Researcher: The target is the FAD assembly factor SdhE from Pseudomonadota.

Target sequence: MSASTRSSHGLDDRRKRLLFRCWHRGTKEMDFILGRFADAHIADLSEDEVVDLERLIELADPDLYNAFNDKIVLDPVYADGIFRRIKAFTGSGTPA

Starting nanobody, numbered sequentially rather than by an antibody scheme: EVQLVESGGGLVQPGRSLTLSCAASGFPVSENFMTWYRQAPGKQRELVAFIHEIFTFEADSVKGRFTISRDNAKNSIYLQMNSLRPEDTALYYCAAHLGSIHSDHGNNHYWGQGTQVTVSS

Predicted starting complex, target first:
Amino acid sequence: MSASTRSSHGLDDRRKRLLFRCWHRGTKEMDFILGRFADAHIADLSEDEVVDLERLIELADPDLYNAFNDKIVLDPVYADGIFRRIKAFTGSGTPA
Amino acid sequence: EVQLVESGGGLVQPGRSLTLSCAASGFPVSENFMTWYRQAPGKQRELVAFIHEIFTFEADSVKGRFTISRDNAKNSIYLQMNSLRPEDTALYYCAAHLGSIHSDHGNNHYWGQGTQVTVSS
């Protein structure tokens, strides 16, 4: 219900729940892809990027994994912005 | 070998406090996603609190009463439970979610056996 609750180090509950979701996908590879990105960037995402990430992670793990590995192309509504940031982060092999 | 051992559960009166402990071995608690869950009889397991890097979270049902913390020197996490209510009666589990760099067997999610908390007069 709370739209924004600042707690330790300025992260609100929405972003904390999103951080949790990124690490608890249920597959090891997707946990790594999304969780490492969230560790690095959850505090600096814009509000629009938070909304976009929440939408992106509703996709099933096989679809996301295959999209990040260039085996499928996602619908453009998912494939812009945050998806590209995550892909760039993962493709570098190091945190951006 | 990865291991999580919970302790500190027991029978307490409403309004009292307990501290749960979870001692970890095989990986550093400071670098991994550490969570307390609970499961009451006949109910699904629910998230109580987590600690990851500098971030802490307590679920709405316990916010203001429960506090998660970490002691890196003892490689342990804690759940301080104040103002306990009968509704807090449950088996409390510590869990760890390891990054792939820290995985030692391809498995990245580990659970303790749980410690029982019963709040009753």
């Amino acid at each position: 219900m709370s739209a924004s609750t600042r707690s330790s180090h300025g992260l609100d509950d929405r972003r904390k729940r999103l951080l949790f979701r990124c690490w608890h996908r249920g597959t090891k590879e997707m946990d790594f892809i999304l969780g490492r990105f969230a560790d690095a960037h959850i505090a600096d995402l814009s509000e629009d990027e938070v909304v976009d990430l929440e939408r992106l992670i509703e996709l099933a793990d096989p679809d996301l994994y295959n999209a990040f590995n260039d085996k499928i192309v996602l619908d453009p509504v998912y494939a812009d912005g945050i998806f590209r940031r995550i892909k760039a982060f993962t493709g570098s092999g190091t945190p951006a | 070998e990865v291991q999580l051992v919970e302790s500190g559960g027991g029978l307490v009166q409403p309004g009292r406090s307990l501290t749960l402990s979870c001692a970890a071995s095989g990986f550093p608690v400071s670098e991994n996603f550490m969570t307390w869950y609970r499961q009451a009889p006949g109910k699904q397991r629910e998230l109580v609190a987590f600690i990851h890097e500098i971030f802490t979270f307590e679920a709405d049902s316990v916010k203001g009463r429960f506090t998660i913390s970490r002691d890196n020197a003892k490689n342990s996490i804690y759940l301080q439970m104040n103002s306990l209510r009968p509704e807090d009666t449950a088996l409390y589990y510590c869990a760890a979610h390891l990054g792939s760099i820290h995985s030692d067997h391809g498995n990245n999610h580990y659970w303790g056996q749980g410690t029982q908390v019963t709040v009753s007069s």

Modeller: All structures and binding outcomes here are computed, not measured.

Researcher: In which direction does H52D shift affinity for the target?

Modeller: Downward; predicted affinity drops, and the start remains the current lead. H52 in CDR2 rests against the target's L19 and W23 and hydrogen-bonds to its D39. The variant has no reliable pose, but aspartate would plausibly give up the ring's packing and put one negative charge beside another.

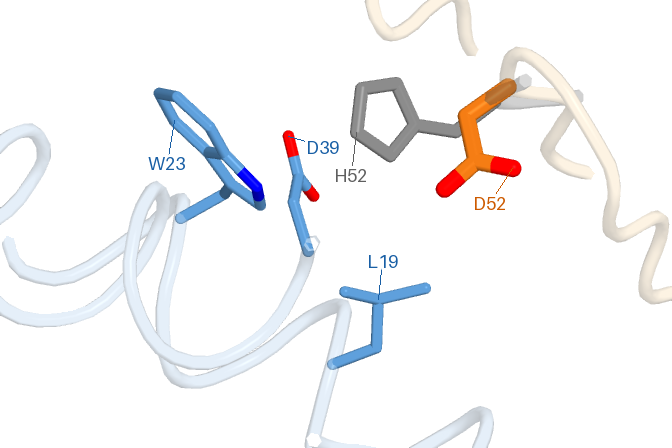
H52D laid onto the earlier pose near target L19, W23 and D39, with the old side chain gray, the new one orange and target residues blue. These views use one predicted model apiece and draw its polar contacts as dashes; a bond that most other predictions lack is treated as absent in the text.

Researcher: Does F50I make this a better binder?

Modeller: No, it is predicted to make a far worse one. F50 in CDR2 lies against target K16 and F20, and with isoleucine the binder cannot be placed with confidence. A smaller, branched side chain probably cannot cover the same surface as a flat ring.

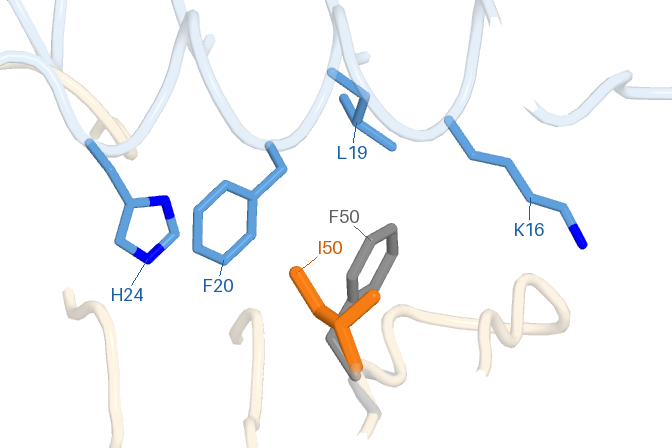
F50I laid onto the earlier pose, with target K16, L19, F20 and H24.

Researcher: What is the expected outcome of H97K relative to the current lead?

Modeller: Binding is likely much improved, and this variant becomes the current lead. H97 in CDR3 contacts target W23, H24 and D31, with hydrogen bonds to D31 and the W23 backbone. Lysine keeps those neighbours and trades the hydrogen bonds for a salt bridge to D31, while binder I101 gains contact with target F32. A full positive charge probably suits the aspartate better than a mostly neutral histidine does.

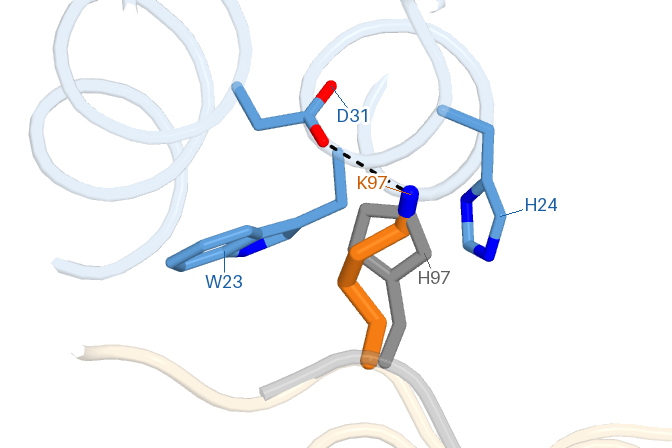
H97K with target W23, H24 and D31.

Researcher: Would the F33L variant bind more weakly than this lead, or more strongly?

Modeller: Much more weakly, by prediction. F33 in CDR1 nestles among target L19, F20, W23 and H24, and no dependable pose emerges with leucine. That ring-rich patch seems to need more than a hydrophobic side chain alone.

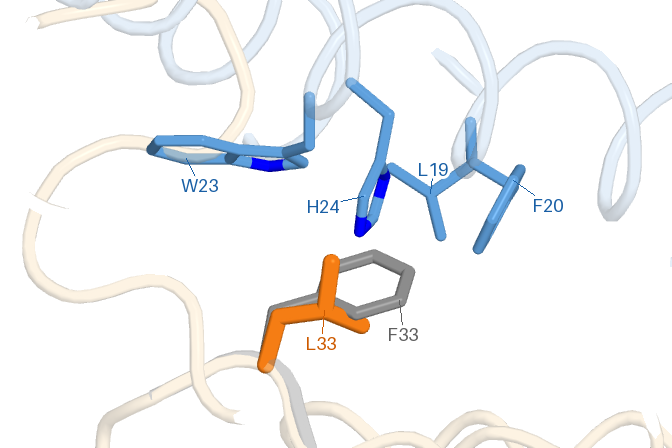
F33L laid onto the earlier pose, with target L19, F20, W23 and H24.

Researcher: Which way does T35S move affinity?

Modeller: Sharply downward in the prediction. T35 in CDR1 only grazes target F20 and H24, yet removing its methyl group leaves the binding pose uncertain. Those slight contacts do not explain so large a loss.

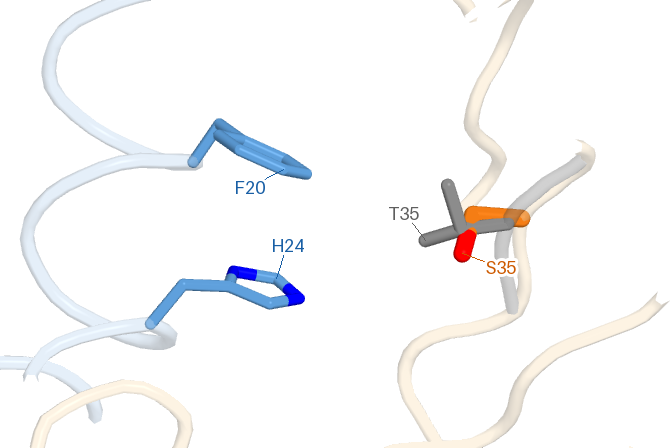
T35S laid onto the earlier pose, with target F20 and H24.

Researcher: Is the binder better with F57E?

Modeller: No, it is predicted to be far worse. F57 in CDR2 lies across target D13, K16 and R17, and the glutamate variant has no trustworthy pose. Although K16 and R17 are positive, their long hydrocarbon stems may favor a ring, and D13 could repel an acid.

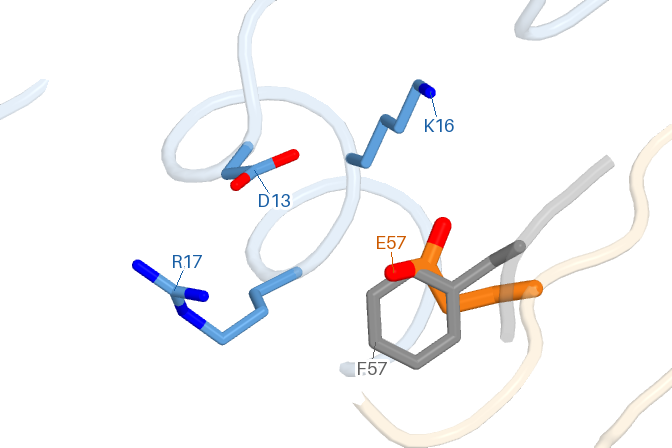
F57E with target D13, K16 and R17.

Researcher: How is N108V expected to compare with the current lead?

Modeller: Binding is likely severely impaired. N108 in CDR3 touches target K28 and F32 and hydrogen-bonds to target D31. With valine, the binder's placement is unresolved. Its side chain cannot make that hydrogen bond, which may be part of the cost.

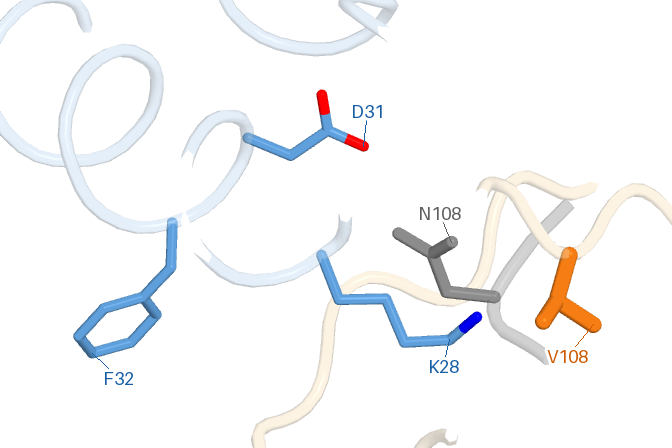
N108V with target K28, D31 and F32.

Researcher: Would F33M weaken binding or strengthen it?

Modeller: It is expected to weaken it greatly. No convincing pose replaces the one in which F33 meets target L19, F20, W23 and H24. Flexible methionine fares like leucine, suggesting that the ring's size and flatness matter here.

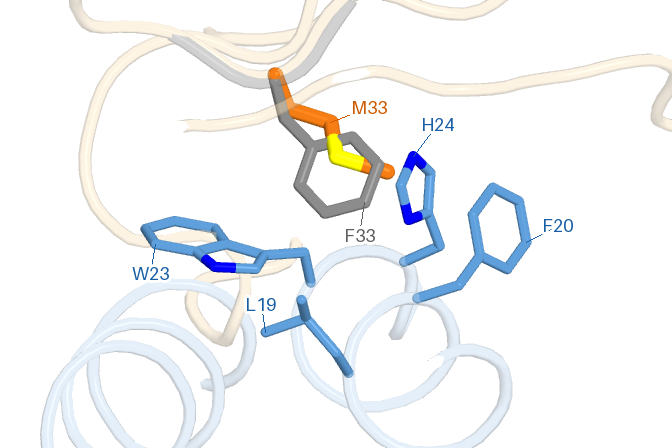
F33M laid onto the earlier pose, with target L19, F20, W23 and H24.

Researcher: Predict the direction in which G99L shifts affinity.

Modeller: Upward; predicted affinity rises greatly, and the swap joins H97K in the current lead. G99 in CDR3 offers only a backbone hydrogen bond to target R36. Leucine keeps it and adds packing against target W23. Covering more of that tryptophan apparently outweighs a lost contact between binder F33 and target L19.

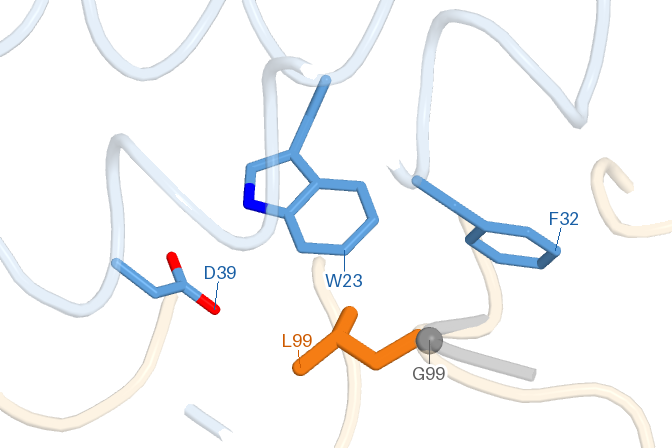
G99L with target W23, F32 and D39.

Researcher: Does N108G make a better binder?

Modeller: No, a worse one, as modelled. Glycine gives up N108's contact with target K28 and its hydrogen bond to target D31. Binder K97 also loses touch with target H24, and binder L99 loses its backbone bond to target R36, so the asparagine may help hold CDR3 in place.

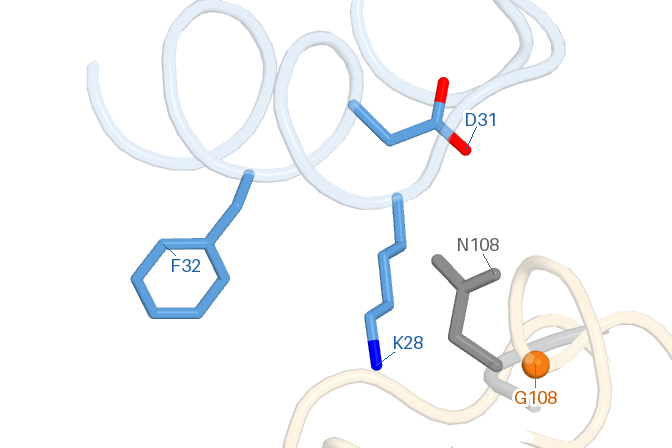
N108G with target K28, D31 and F32.

Researcher: What outcome is expected for E53N/F55Y?

Modeller: Binding is likely improved, and both CDR2 swaps enter the current lead. E53 sits near the like-charged target D39, whereas neutral N53 makes no lasting contact. Y55 rests on target L11 and L19 just as F55 does. Relief of charge repulsion is a plausible reason, but the swaps come together, so neither can take the credit.

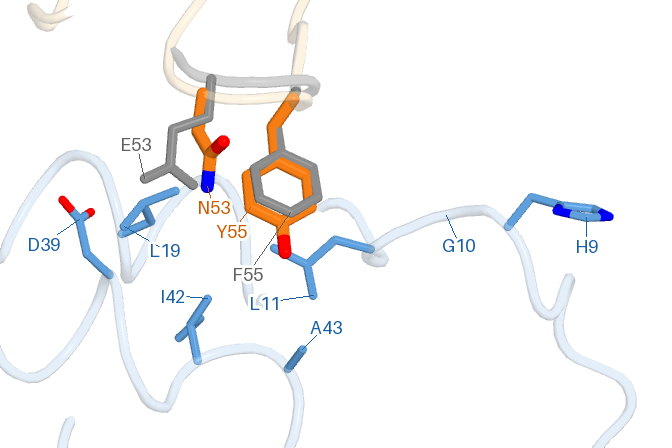
E53N/F55Y with target residues including L11, L19, D39 and I42.

Researcher: Would the Y55F/L98F variant bind more weakly or more strongly?

Modeller: More weakly, the prediction says. Restored F55 still meets target L11 and L19 and adds target G10. In CDR3, L98 only brushes target F32, and F98 makes similarly glancing contact with target W23 and F32. These contacts do not explain the drop or show which swap causes it.

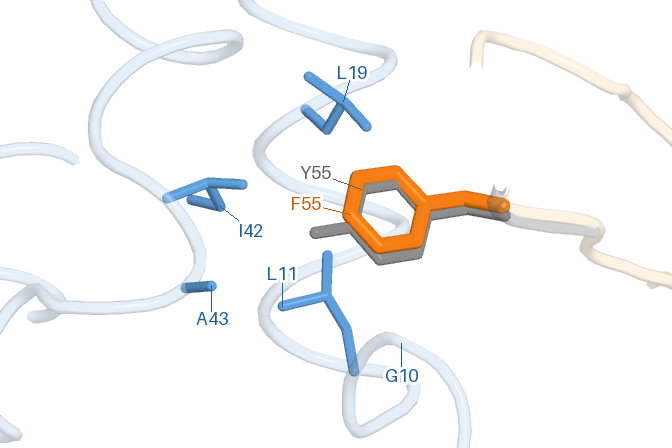
Y55F with target G10, L11, L19, I42 and A43.

Researcher: Where does F57D take affinity?

Modeller: Downward; predicted affinity drops. Aspartate keeps contact with target K16 and forms a salt bridge with target R17, but loses the ring's broader packing and sits near the negative target D13. Binder K63 also ends up close to the like-charged R17. Together with F57E, this suggests that an acid is a poor trade for a ring on this patch of mixed charge.

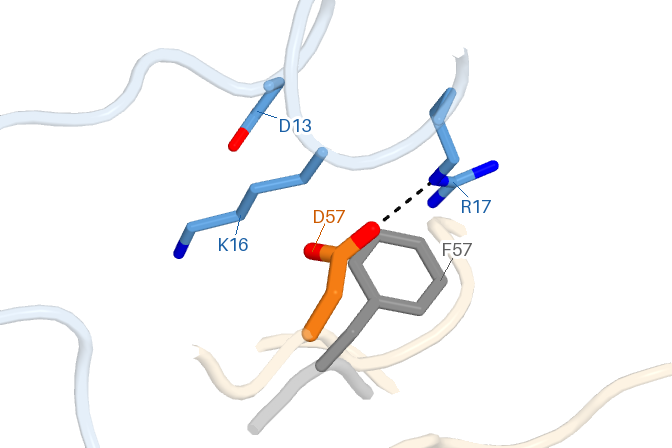
F57D with target D13, K16 and R17.

Researcher: Does H52Y/I101L improve the binder?

Modeller: No, it is predicted to worsen it. Tyrosine preserves H52's contacts with target L19 and D39, hydrogen bond included, while L101 in CDR3 loses I101's hold on target F32. That lost packing could account for the result, though neither swap is tested alone.

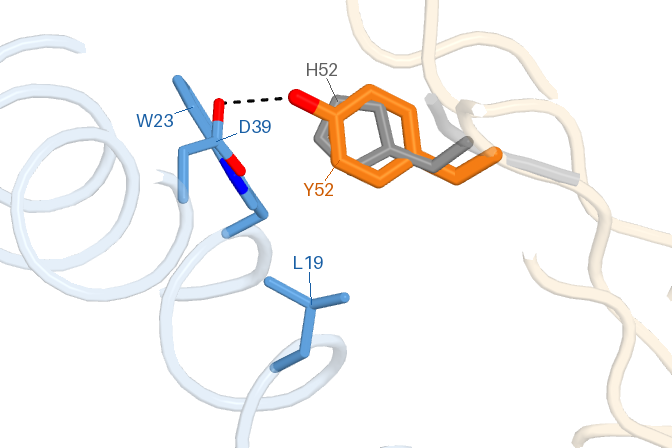
H52Y with target L19, W23 and D39.

Researcher: Give the expected outcome of F50W/G106D against the current lead.

Modeller: Likely comparable, so the lead is unchanged. W50 keeps F50's contacts with target K16 and F20 and also reaches target L19. In CDR3, D106 loses G106's backbone hydrogen bond to target K28 and only skims that lysine, while binder I101 gains contact with it. The swaps may each be neutral, or their effects may cancel.

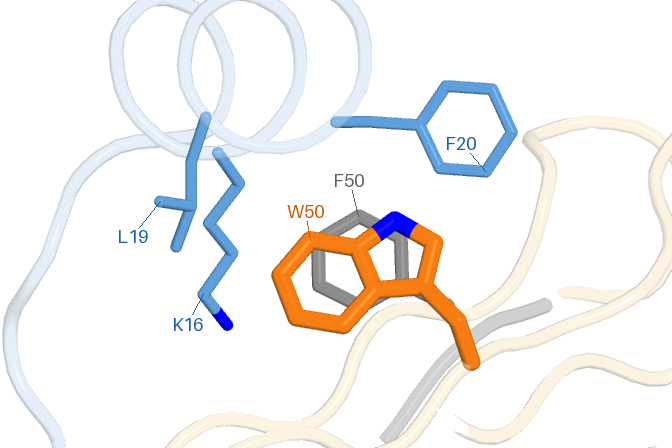
F50W with target K16, L19 and F20.

Researcher: Would binding be weaker or stronger with K97I?

Modeller: Weaker, as computed. Isoleucine still lies against target W23 and H24 but loses the salt bridge to target D31. Binder H109 picks up a hydrogen bond to D31, apparently without making up the difference. With histidine also ranking below lysine, the positive charge looks important.

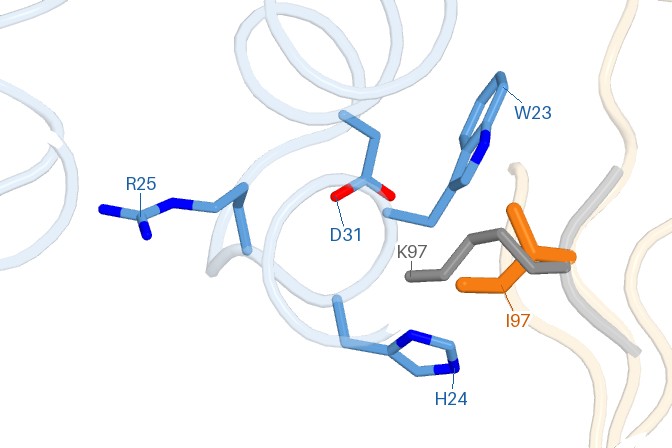
K97I with target W23, H24, R25 and D31.

Researcher: Which way does N108G shift affinity now that the lead carries E53N/F55Y?

Modeller: Downward again in the prediction. Position 108 loses its contacts with target K28 and D31, and binder K97 and L99 again lose their links to target H24 and R36, respectively. The CDR2 swaps do not appear to lessen CDR3's reliance on this asparagine.

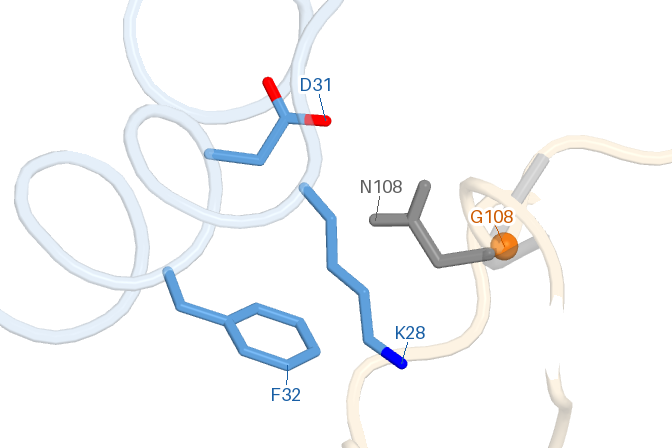
N108G with target K28, D31 and F32.

Researcher: Which design ranks best overall?

Modeller: The E53N/F55Y/H97K/G99L variant. It is predicted to bind far better than the start, and its interface is modelled with confidence.

Its sequence: EVQLVESGGGLVQPGRSLTLSCAASGFPVSENFMTWYRQAPGKQRELVAFIHNIYTFEADSVKGRFTISRDNAKNSIYLQMNSLRPEDTALYYCAAKLLSIHSDHGNNHYWGQGTQVTVSS

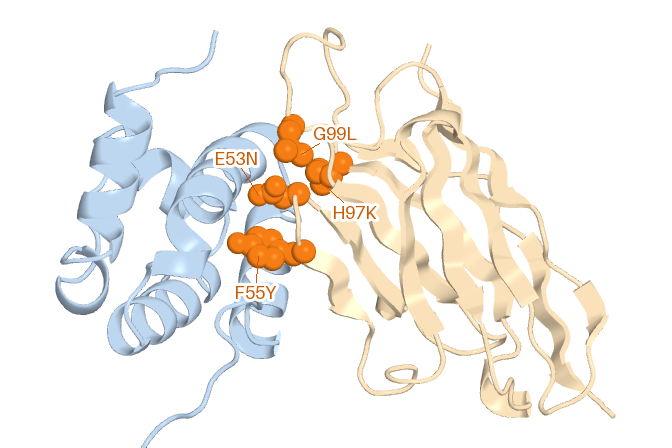
The whole final complex, with the target pale blue, the binder pale orange and side chains that differ from the start as orange spheres.

Researcher: What does this target want from a binder?

Modeller: The predictions favor aromatic rings along the target's stretch from D13 to H24, supplied by binder F33, F50 and F57. Tryptophan also appears tolerated at 50, at least alongside G106D. Framework Y37 and L47 add packing on target F20, while framework D60 and K63 form salt bridges with target R17 and D13, respectively.

In CDR3, they favor a positive lysine at 97 and a hydrogen-bonding asparagine at 108, both facing target D31, and a hydrophobic leucine at 99 against target W23. Binder I101 may help by covering target F32. In CDR2, they favor H52 bonded to target D39, with neutral N53 and aromatic Y55 supported only as a pair.

They disfavor acids at binder positions 52 and 57, which lie near target aspartates, and aliphatic replacements for the rings at 33 and 50. They also argue against removing the charge at 97 or the amide at 108, and against trimming T35 to serine, however slight its contact looks.